User: The target is a PadR family transcriptional regulator from Acidobacteriota.

Target sequence: MARARPAADPRSFLPLTPLAFQVLLALADEALHGYAIIREVGERTAGLVRLRTGTLYTLLQRLADEGLVEESDARPQPSEDDQRRRYYRMTELGRHVLTAEARRLEALVGEARRKRVLGRA

Starting binder: GPARRRRLIRELRRDGRYAIRLVRYVERHGLGEGENAEEVARLAKWLVSVARFALSAADYAAERAEEEDELLDEFLEEMLEGLRSTLREYERAV

Backbone model:
């Protein structure tokens, strides 16, 4: 009996939940602290998506278990208490999954355009 | 304000450290090995994770103590609420 290896096929993680997509997108450019992820998601969506703290950390744990994010060996900036800094970064697999989901959403938007859902008033 | 920020940092540190010590105490003394042992073990792992998130949040906020940031204070309050809720859940299971 063969066992599947999800790390080799980014499409096996799709579809992402909307919040998972937003978290991975926030991590696309750099590692972030959990608060910074919440701030960026709120700012990018103009407040339409409010990522609650408990939801974020449960999701980060799940994404880490799936191999899509990992704790960074953070760049502590404080002069005297630099331990316990918890920054997160997207893994290579996480980036492939994010790209695959973005393409999936792009195709759906393309279909909406063809059906004139996004037409003018 | 500044007093609210300092209170939240203090409480996150106190309760986070307490949660970790409690888990260690329970495990060292075998207090979670009853009928609920599987649930206690799962809650212990989660409580330690949440406590570490809380300690990290406190440190992050302490470095920004002079910054007016209502969203950060809301984040700290949510973290503290989640930590306390998880702690109560663990205590009941033990």
């Amino acid at each position: 009996m063969a066992r599947a290896r999800p790390a080799a096929d980014p499409r096996s993680f799709l579809p992402l939940t909307p919040l998972a997509f937003q978290v991975l997108l926030a991590l696309a450019d750099e590692a972030l602290h959990g608060y910074a992820i919440i701030r960026e998601v709120g700012e990018r969506t103009a407040g339409l998506v409010r990522l609650r703290t408990g939801t974020l950390y449960t999701l980060l744990q799940r994404l880490a278990d799936e191999g899509l994010v990992e704790e960074s060996d953070a760049r502590p900036q404080p002069s005297e208490d630099d331990q316990r800094r918890r920054y997160y970064r997207m893994t290579e697999l996480g980036r492939h999954v994010l790209t695959a989901e973005a393409r999936r959403l792009e195709a759906l938007v393309g279909e909406a355009r063809r059906k004139r859902v996004l037409g003018r008033a | 304000g500044p007093a609210r920020r300092r209170r939240l940092i203090r409480e996150l540190r106190r309760d986070g450290r307490y949660a970790i010590r409690l888990v260690r105490y329970v495990e060292r003394h075998g207090l979670g090995e009853g009928e609920n042992a599987e649930e206690v073990a799962r809650l212990a792992k989660w409580l330690v994770s949440v406590a570490r998130f809380a300690l990290s949040a406190a440190d992050y906020a302490a470095e920004r103590a002079e910054e007016e940031d209502e969203l950060l204070d809301e984040f700290l309050e949510e973290m503290l609420e989640g930590l306390r809720s998880t702690l109560r859940e663990y205590e009941r299971a033990v």

All structures and binding outcomes here are computed predictions, not measurements.

Binder M79, in helix 3, packs on target Y57. Is M79A a gain or a loss for binding?

Reply: A predicted gain, so it becomes the parent. A79 only grazes target T53, while binder W46, S49 and V50 now reach target Y57. Removing methionine may let helix 2 settle against that ring.

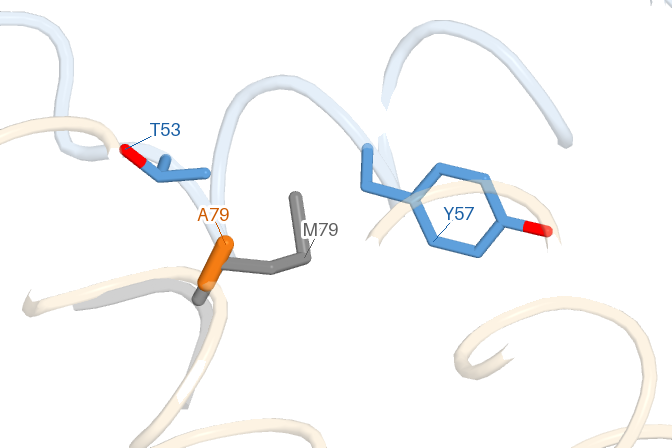
M79A beside target T53 and Y57, with the old side chain gray, the new one orange and target residues blue. Dashes in these pictures mark polar contacts in a single prediction; the description keeps to bonds found in a majority of the models.

User: S56 in helix 2 hydrogen-bonds to target H33 and packs on target R86; loop residue D69 hydrogen-bonds to target Y35. Is S56W+D69L stronger or weaker?

Reply: Much weaker in the prediction, with no reliable pose. Both side-chain hydrogen bonds are presumably forfeited, and tryptophan may not fit, but neither mutation is isolated.

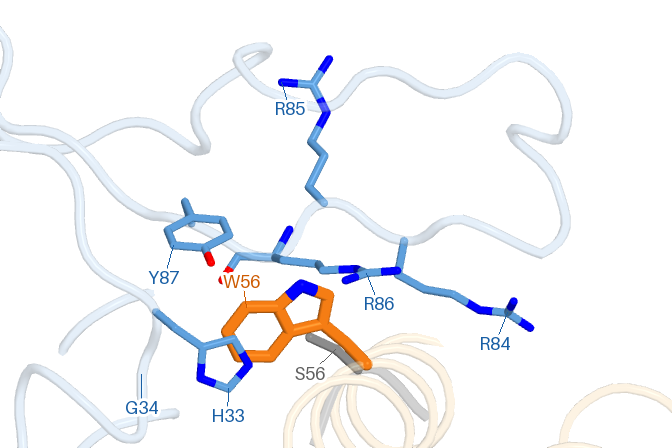
S56W overlaid on the parent's pose, near target H33 and R84 to Y87.

User: T86 and E89, in helix 3, make no lasting target contact. What is T86Q+E89R likely to do?

Reply: Likely enhance binding, and both carry forward. Neither new residue engages the target, although binder S49 gains a backbone hydrogen bond to target R86. Any benefit seems indirect.

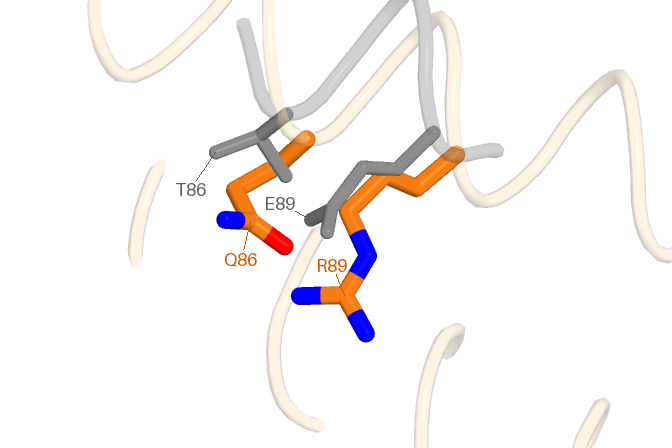
T86Q+E89R, with no target residue close enough to show.

User: F53 packs on target T53 and Y57, E63 salt-bridges target R85, and F75 lies against target H33, G34, Y35, I38 and T53. How does F53L+E63P+F75L affect affinity?

Reply: Predicted affinity falls sharply, and no dependable pose emerges. Losing the aromatic rings could spoil packing, and proline could disrupt helix 2; their shares are unknown.

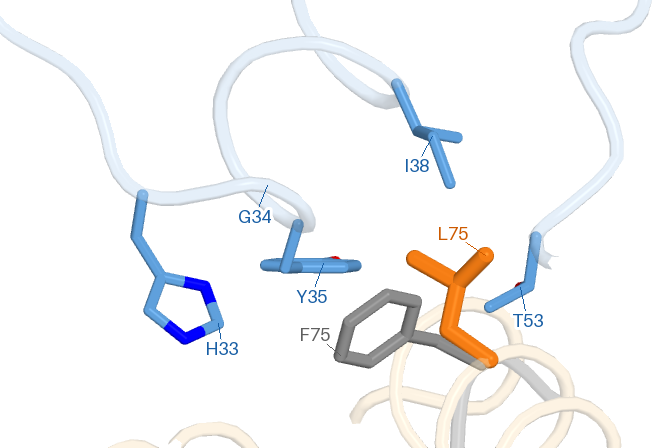
F75L overlaid on the parent's pose, among target H33, G34, Y35, I38 and T53.

User: D59 in helix 2 just brushes target Q83, and F53 rests on target T53 and Y57. Does F53W+D59R improve on the parent?

Reply: No, modelled affinity is diminished. W53 keeps those contacts and adds target R86 and Y88, while R59 hydrogen-bonds to the backbone of target Q83. However, R59 sits near the positive target R85, and binder R52 stops packing on target R86. Repulsion or crowding may outweigh the additions.

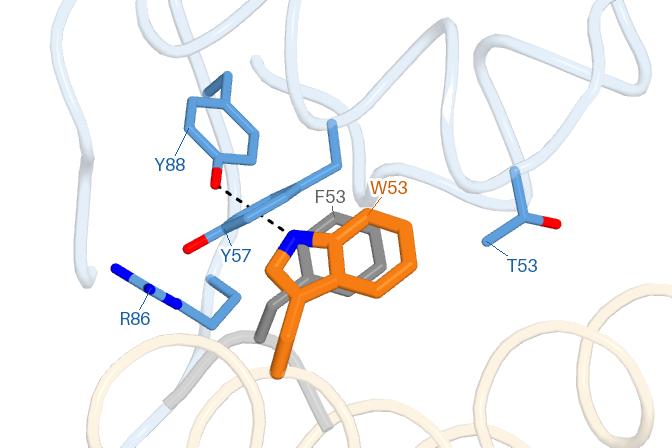
F53W with target T53, Y57, R86 and Y88.

User: In helix 2, V50 packs on target Y57. R52 salt-bridges target E71 and packs on target R86, close to the like charges of that residue and target R84. Does V50A+R52K compromise binding?

Reply: Yes, severely, by prediction. A50 still touches target Y57, but K52 holds no steady contact, and binder S49 trades target R86 for Q61. Lysine may lack the reach and flat packing surface of arginine, though V50A could contribute.

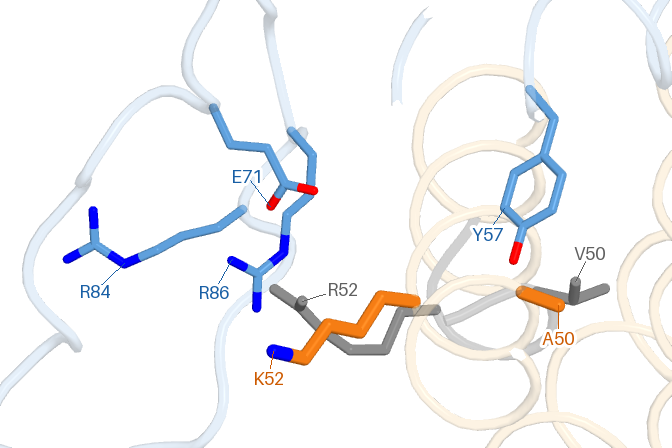
V50A+R52K with target Y57, E71, R84 and R86.

User: L72 in helix 3 packs on target Y35 and shares a backbone hydrogen bond with it. V50 meets target Y57, and E63 packs and pairs with target R85. Is V50I+E63D+L72I a gain or a loss?

Reply: A predicted loss. I50 adds a backbone hydrogen bond, D63 keeps the salt bridge without the packing, and I72 keeps its contacts. Binder R52 leaves target R86 and F75 leaves target G34, suggesting that small shape changes shift the fit.

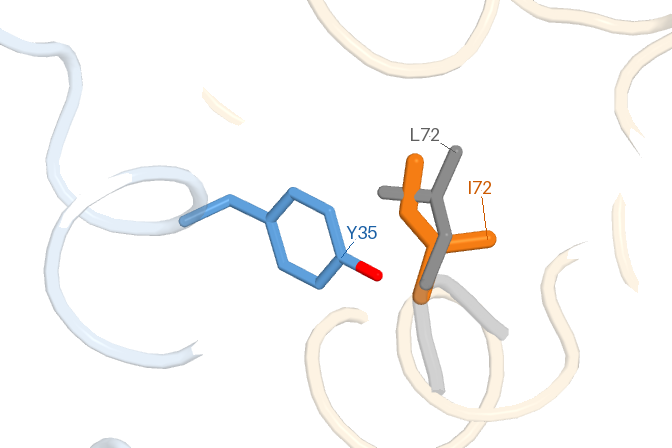
L72I beside target Y35.

User: L87 in helix 3 has no steady target contact. Is L87I stronger or weaker?

Reply: About equal in the model, so the parent stays. I87 also stays off the interface, which probably explains the tolerance.

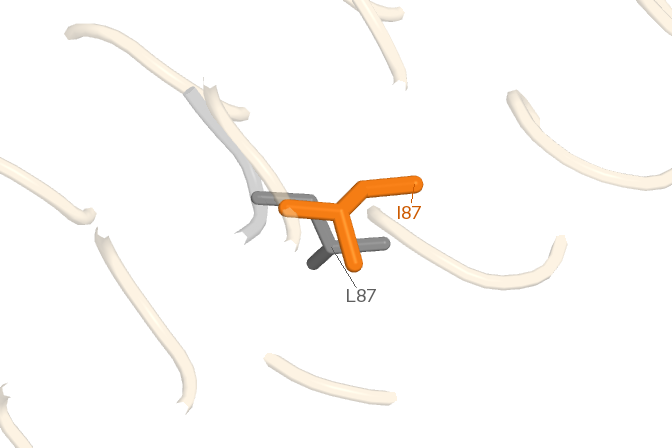
L87I, with no target residue nearby.

User: E78 in helix 3 packs on target T53 and hydrogen-bonds to its side chain and backbone. F53 touches target T53 and Y57. What is F53Y+E78D likely to do?

Reply: Likely diminish binding greatly. Y53 retains only target Y57. D78 salt-bridges target R52 and still packs on target T53, but loses the hydrogen bonds, perhaps because aspartate is too short. Either mutation could be responsible.

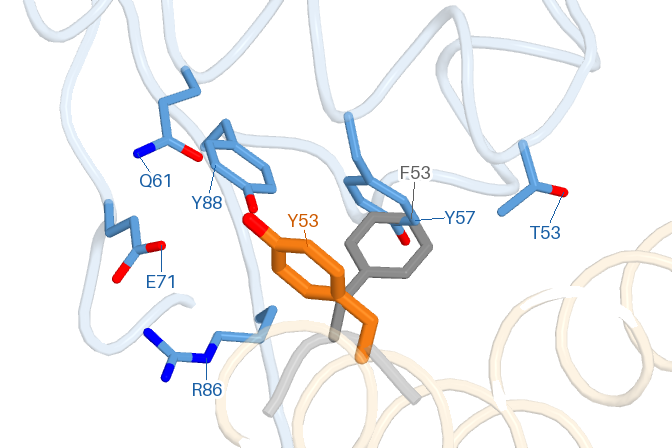
F53Y with target T53, Y57, Q61, E71, R86 and Y88.

User: How does E78L alone, replacing that partner of target T53, affect affinity?

Reply: Predicted affinity drops steeply, leaving no credible pose. Leucine's side chain cannot hydrogen-bond, which suggests that the carboxylate anchors helix 3.

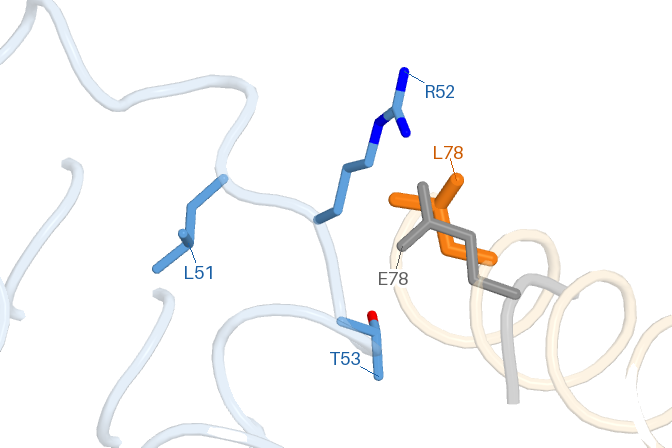
E78L with target L51, R52 and T53.

User: S85 in helix 3 makes no persistent target contact. Does S85R bind better than the parent?

Reply: No, comparably in the prediction, and it is not kept. R85 on the binder finds no partner. Binder E74 gains a salt bridge to target R50, without evident benefit.

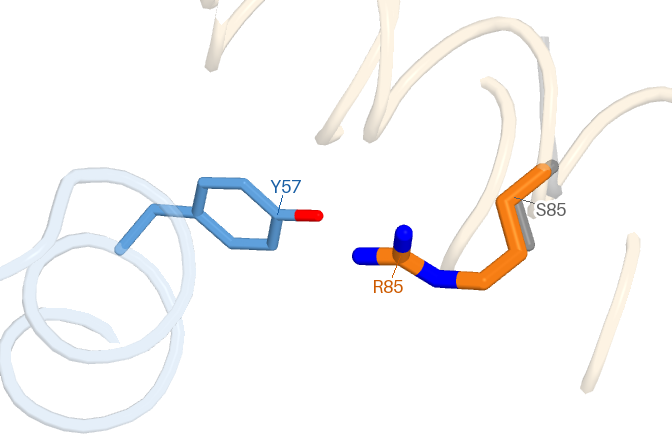
S85R with target Y57.

User: Does F53M, replacing the ring against target T53 and Y57, compromise binding?

Reply: Yes, predicted binding suffers. M53 touches only target Y57, and binder W46 loses that residue, although the bridge from binder E74 to target R50 appears. A flexible chain probably fills this space less well than a flat ring.

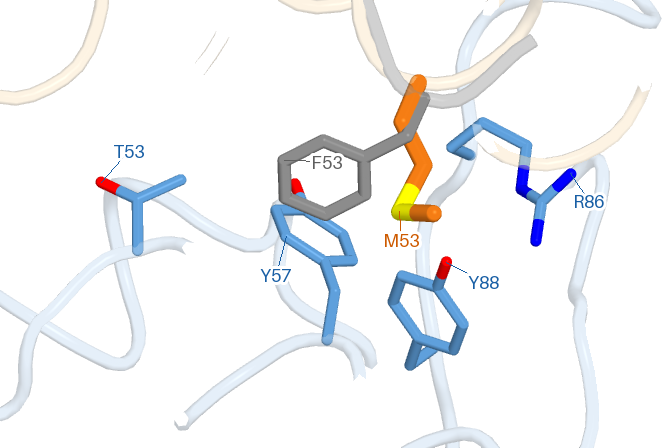
F53M with target T53, Y57, R86 and Y88.

User: I20 in helix 1 has no regular target contact. Is I20T a gain or a loss?

Reply: Seemingly a wash for predicted binding, so the parent remains. T20 likewise makes no steady contact.

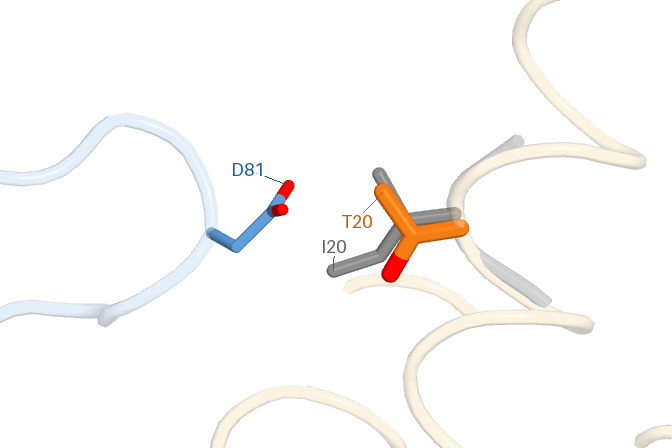
I20T with target D81.

User: S49 in helix 2 has a backbone hydrogen bond to target R86, while loop residue G32 and helix 3 residue L87 lack steady contacts. Is G32A+S49G+L87I stronger or weaker?

Reply: Stronger, as modelled, and this variant becomes the parent. G49 makes its backbone hydrogen bond with target Y57 instead; A32 and I87 stay clear. Glycine may allow a closer approach. L87I was neutral alone, but the contributions of G32A and S49G cannot be separated.

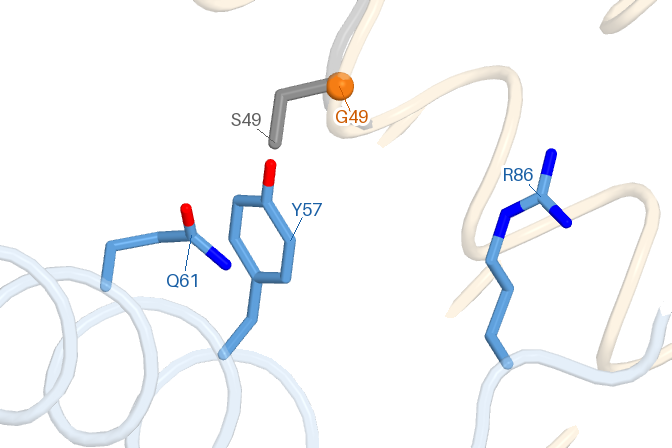
S49G with target Y57, Q61 and R86.

User: L72 still packs and hydrogen-bonds against target Y35. What is L72I likely to do by itself?

Reply: Likely diminish binding. I72 keeps both interactions, so the contacts do not explain it. Isoleucine's branch near the backbone may suit the helix less well, which would also fit V50I+E63D+L72I.

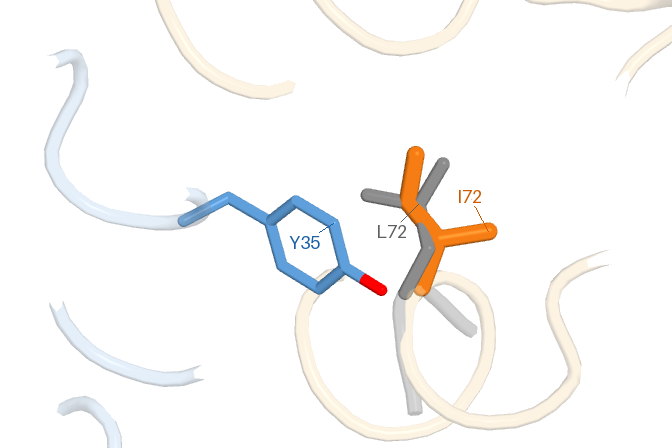
L72I next to target Y35.

User: G49 has its backbone bond to target Y57, and Y60 in helix 2 packs on target H33 and Y35. How does G49D+Y60D affect affinity?

Reply: Computed affinity decreases greatly. D49 switches to target R86, while D60 hydrogen-bonds to target H33 and salt-bridges target R85 but leaves Y35. Binder S56 and F75 lose target H33, and L72 loses its hydrogen bond. New polar contacts apparently cannot replace the aromatic packing, though G49D may share the blame.

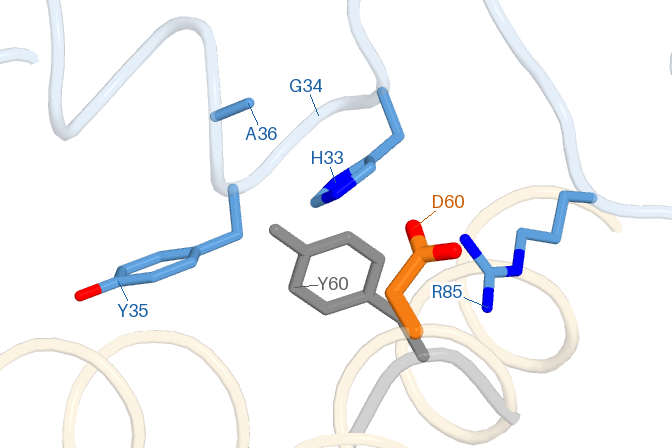
Y60D with target H33, G34, Y35, A36 and R85.

User: L71 in helix 3 packs on target Y35 and R39. E78 now salt-bridges target R52 as well as gripping target T53. Does L71P+E78L improve on the parent?

Reply: No, predicted affinity is far lower. P71 loses target R39, and L78 keeps only its packing on target T53. Binder W46 also loses target Q61, and G49 its hydrogen bond. E78L was already damaging alone, and proline may additionally distort the helix.

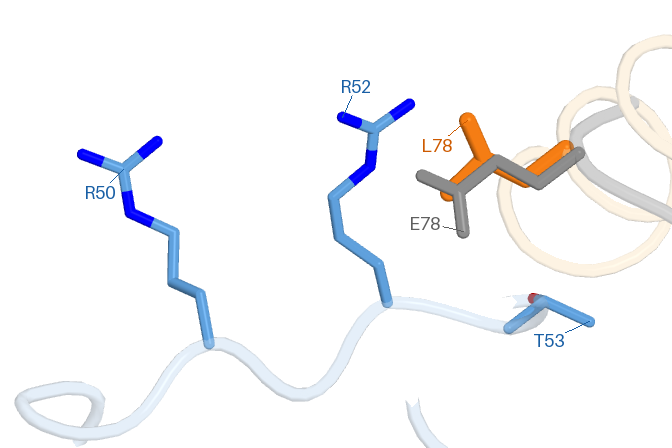
E78L with target R50, R52 and T53.

User: F53 packs on target T53 and Y57, D59 has no steady contact, and D69 hydrogen-bonds to target Y35. Does F53Y+D59N+D69E compromise binding?

Reply: Yes, heavily in the prediction, with no trustworthy pose. Both F53Y variants fare badly, so the hydroxyl may be unwelcome, but it is never tested alone. The longer E69 might also miss its partner.

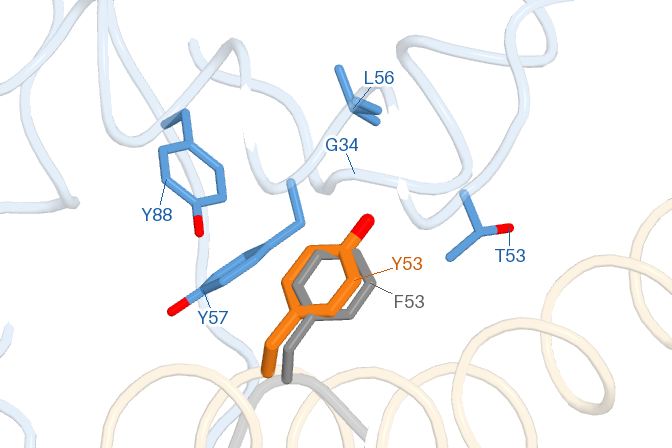
F53Y overlaid on the parent's pose, with target G34, T53, L56, Y57 and Y88.

User: Which design is best overall, and what does this target want?

Reply: The best carries G32A+S49G+M79A+T86Q+L87I+E89R. It has a confidently modelled interface and is predicted to bind far better than the starting binder.

Final sequence: GPARRRRLIRELRRDGRYAIRLVRYVERHGLAEGENAEEVARLAKWLVGVARFALSAADYAAERAEEEDELLDEFLEEALEGLRSQIRRYERAV

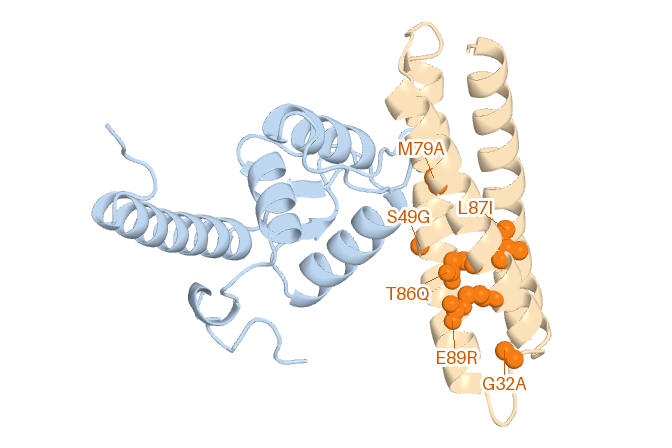
The final complex, with the target pale blue, the binder pale orange and mutated side chains as orange spheres.

The predictions favor hydrophobic packing around two target tyrosines. Binder W46, V50 and F53 surround target Y57, with small residues at 49 and 79 apparently making room. Binder Y60, L71, L72 and F75 cover target Y35. Single mutations support phenylalanine over methionine at 53, leucine over isoleucine at 72, and alanine over methionine at 79.

Among polar residues, the clearest preference is for binder E78, whose carboxylate holds target T53 and R52. Evidence from combined mutations also favors keeping a small S56 by target H33, R52 against target R86, E63 opposite target R85, and D69 by target Y35.

The predictions argue against a hydrophobic residue at 78 and, less directly, against proline in the interface helices, bulk at 56, and trading aromatic packing for extra charged contacts.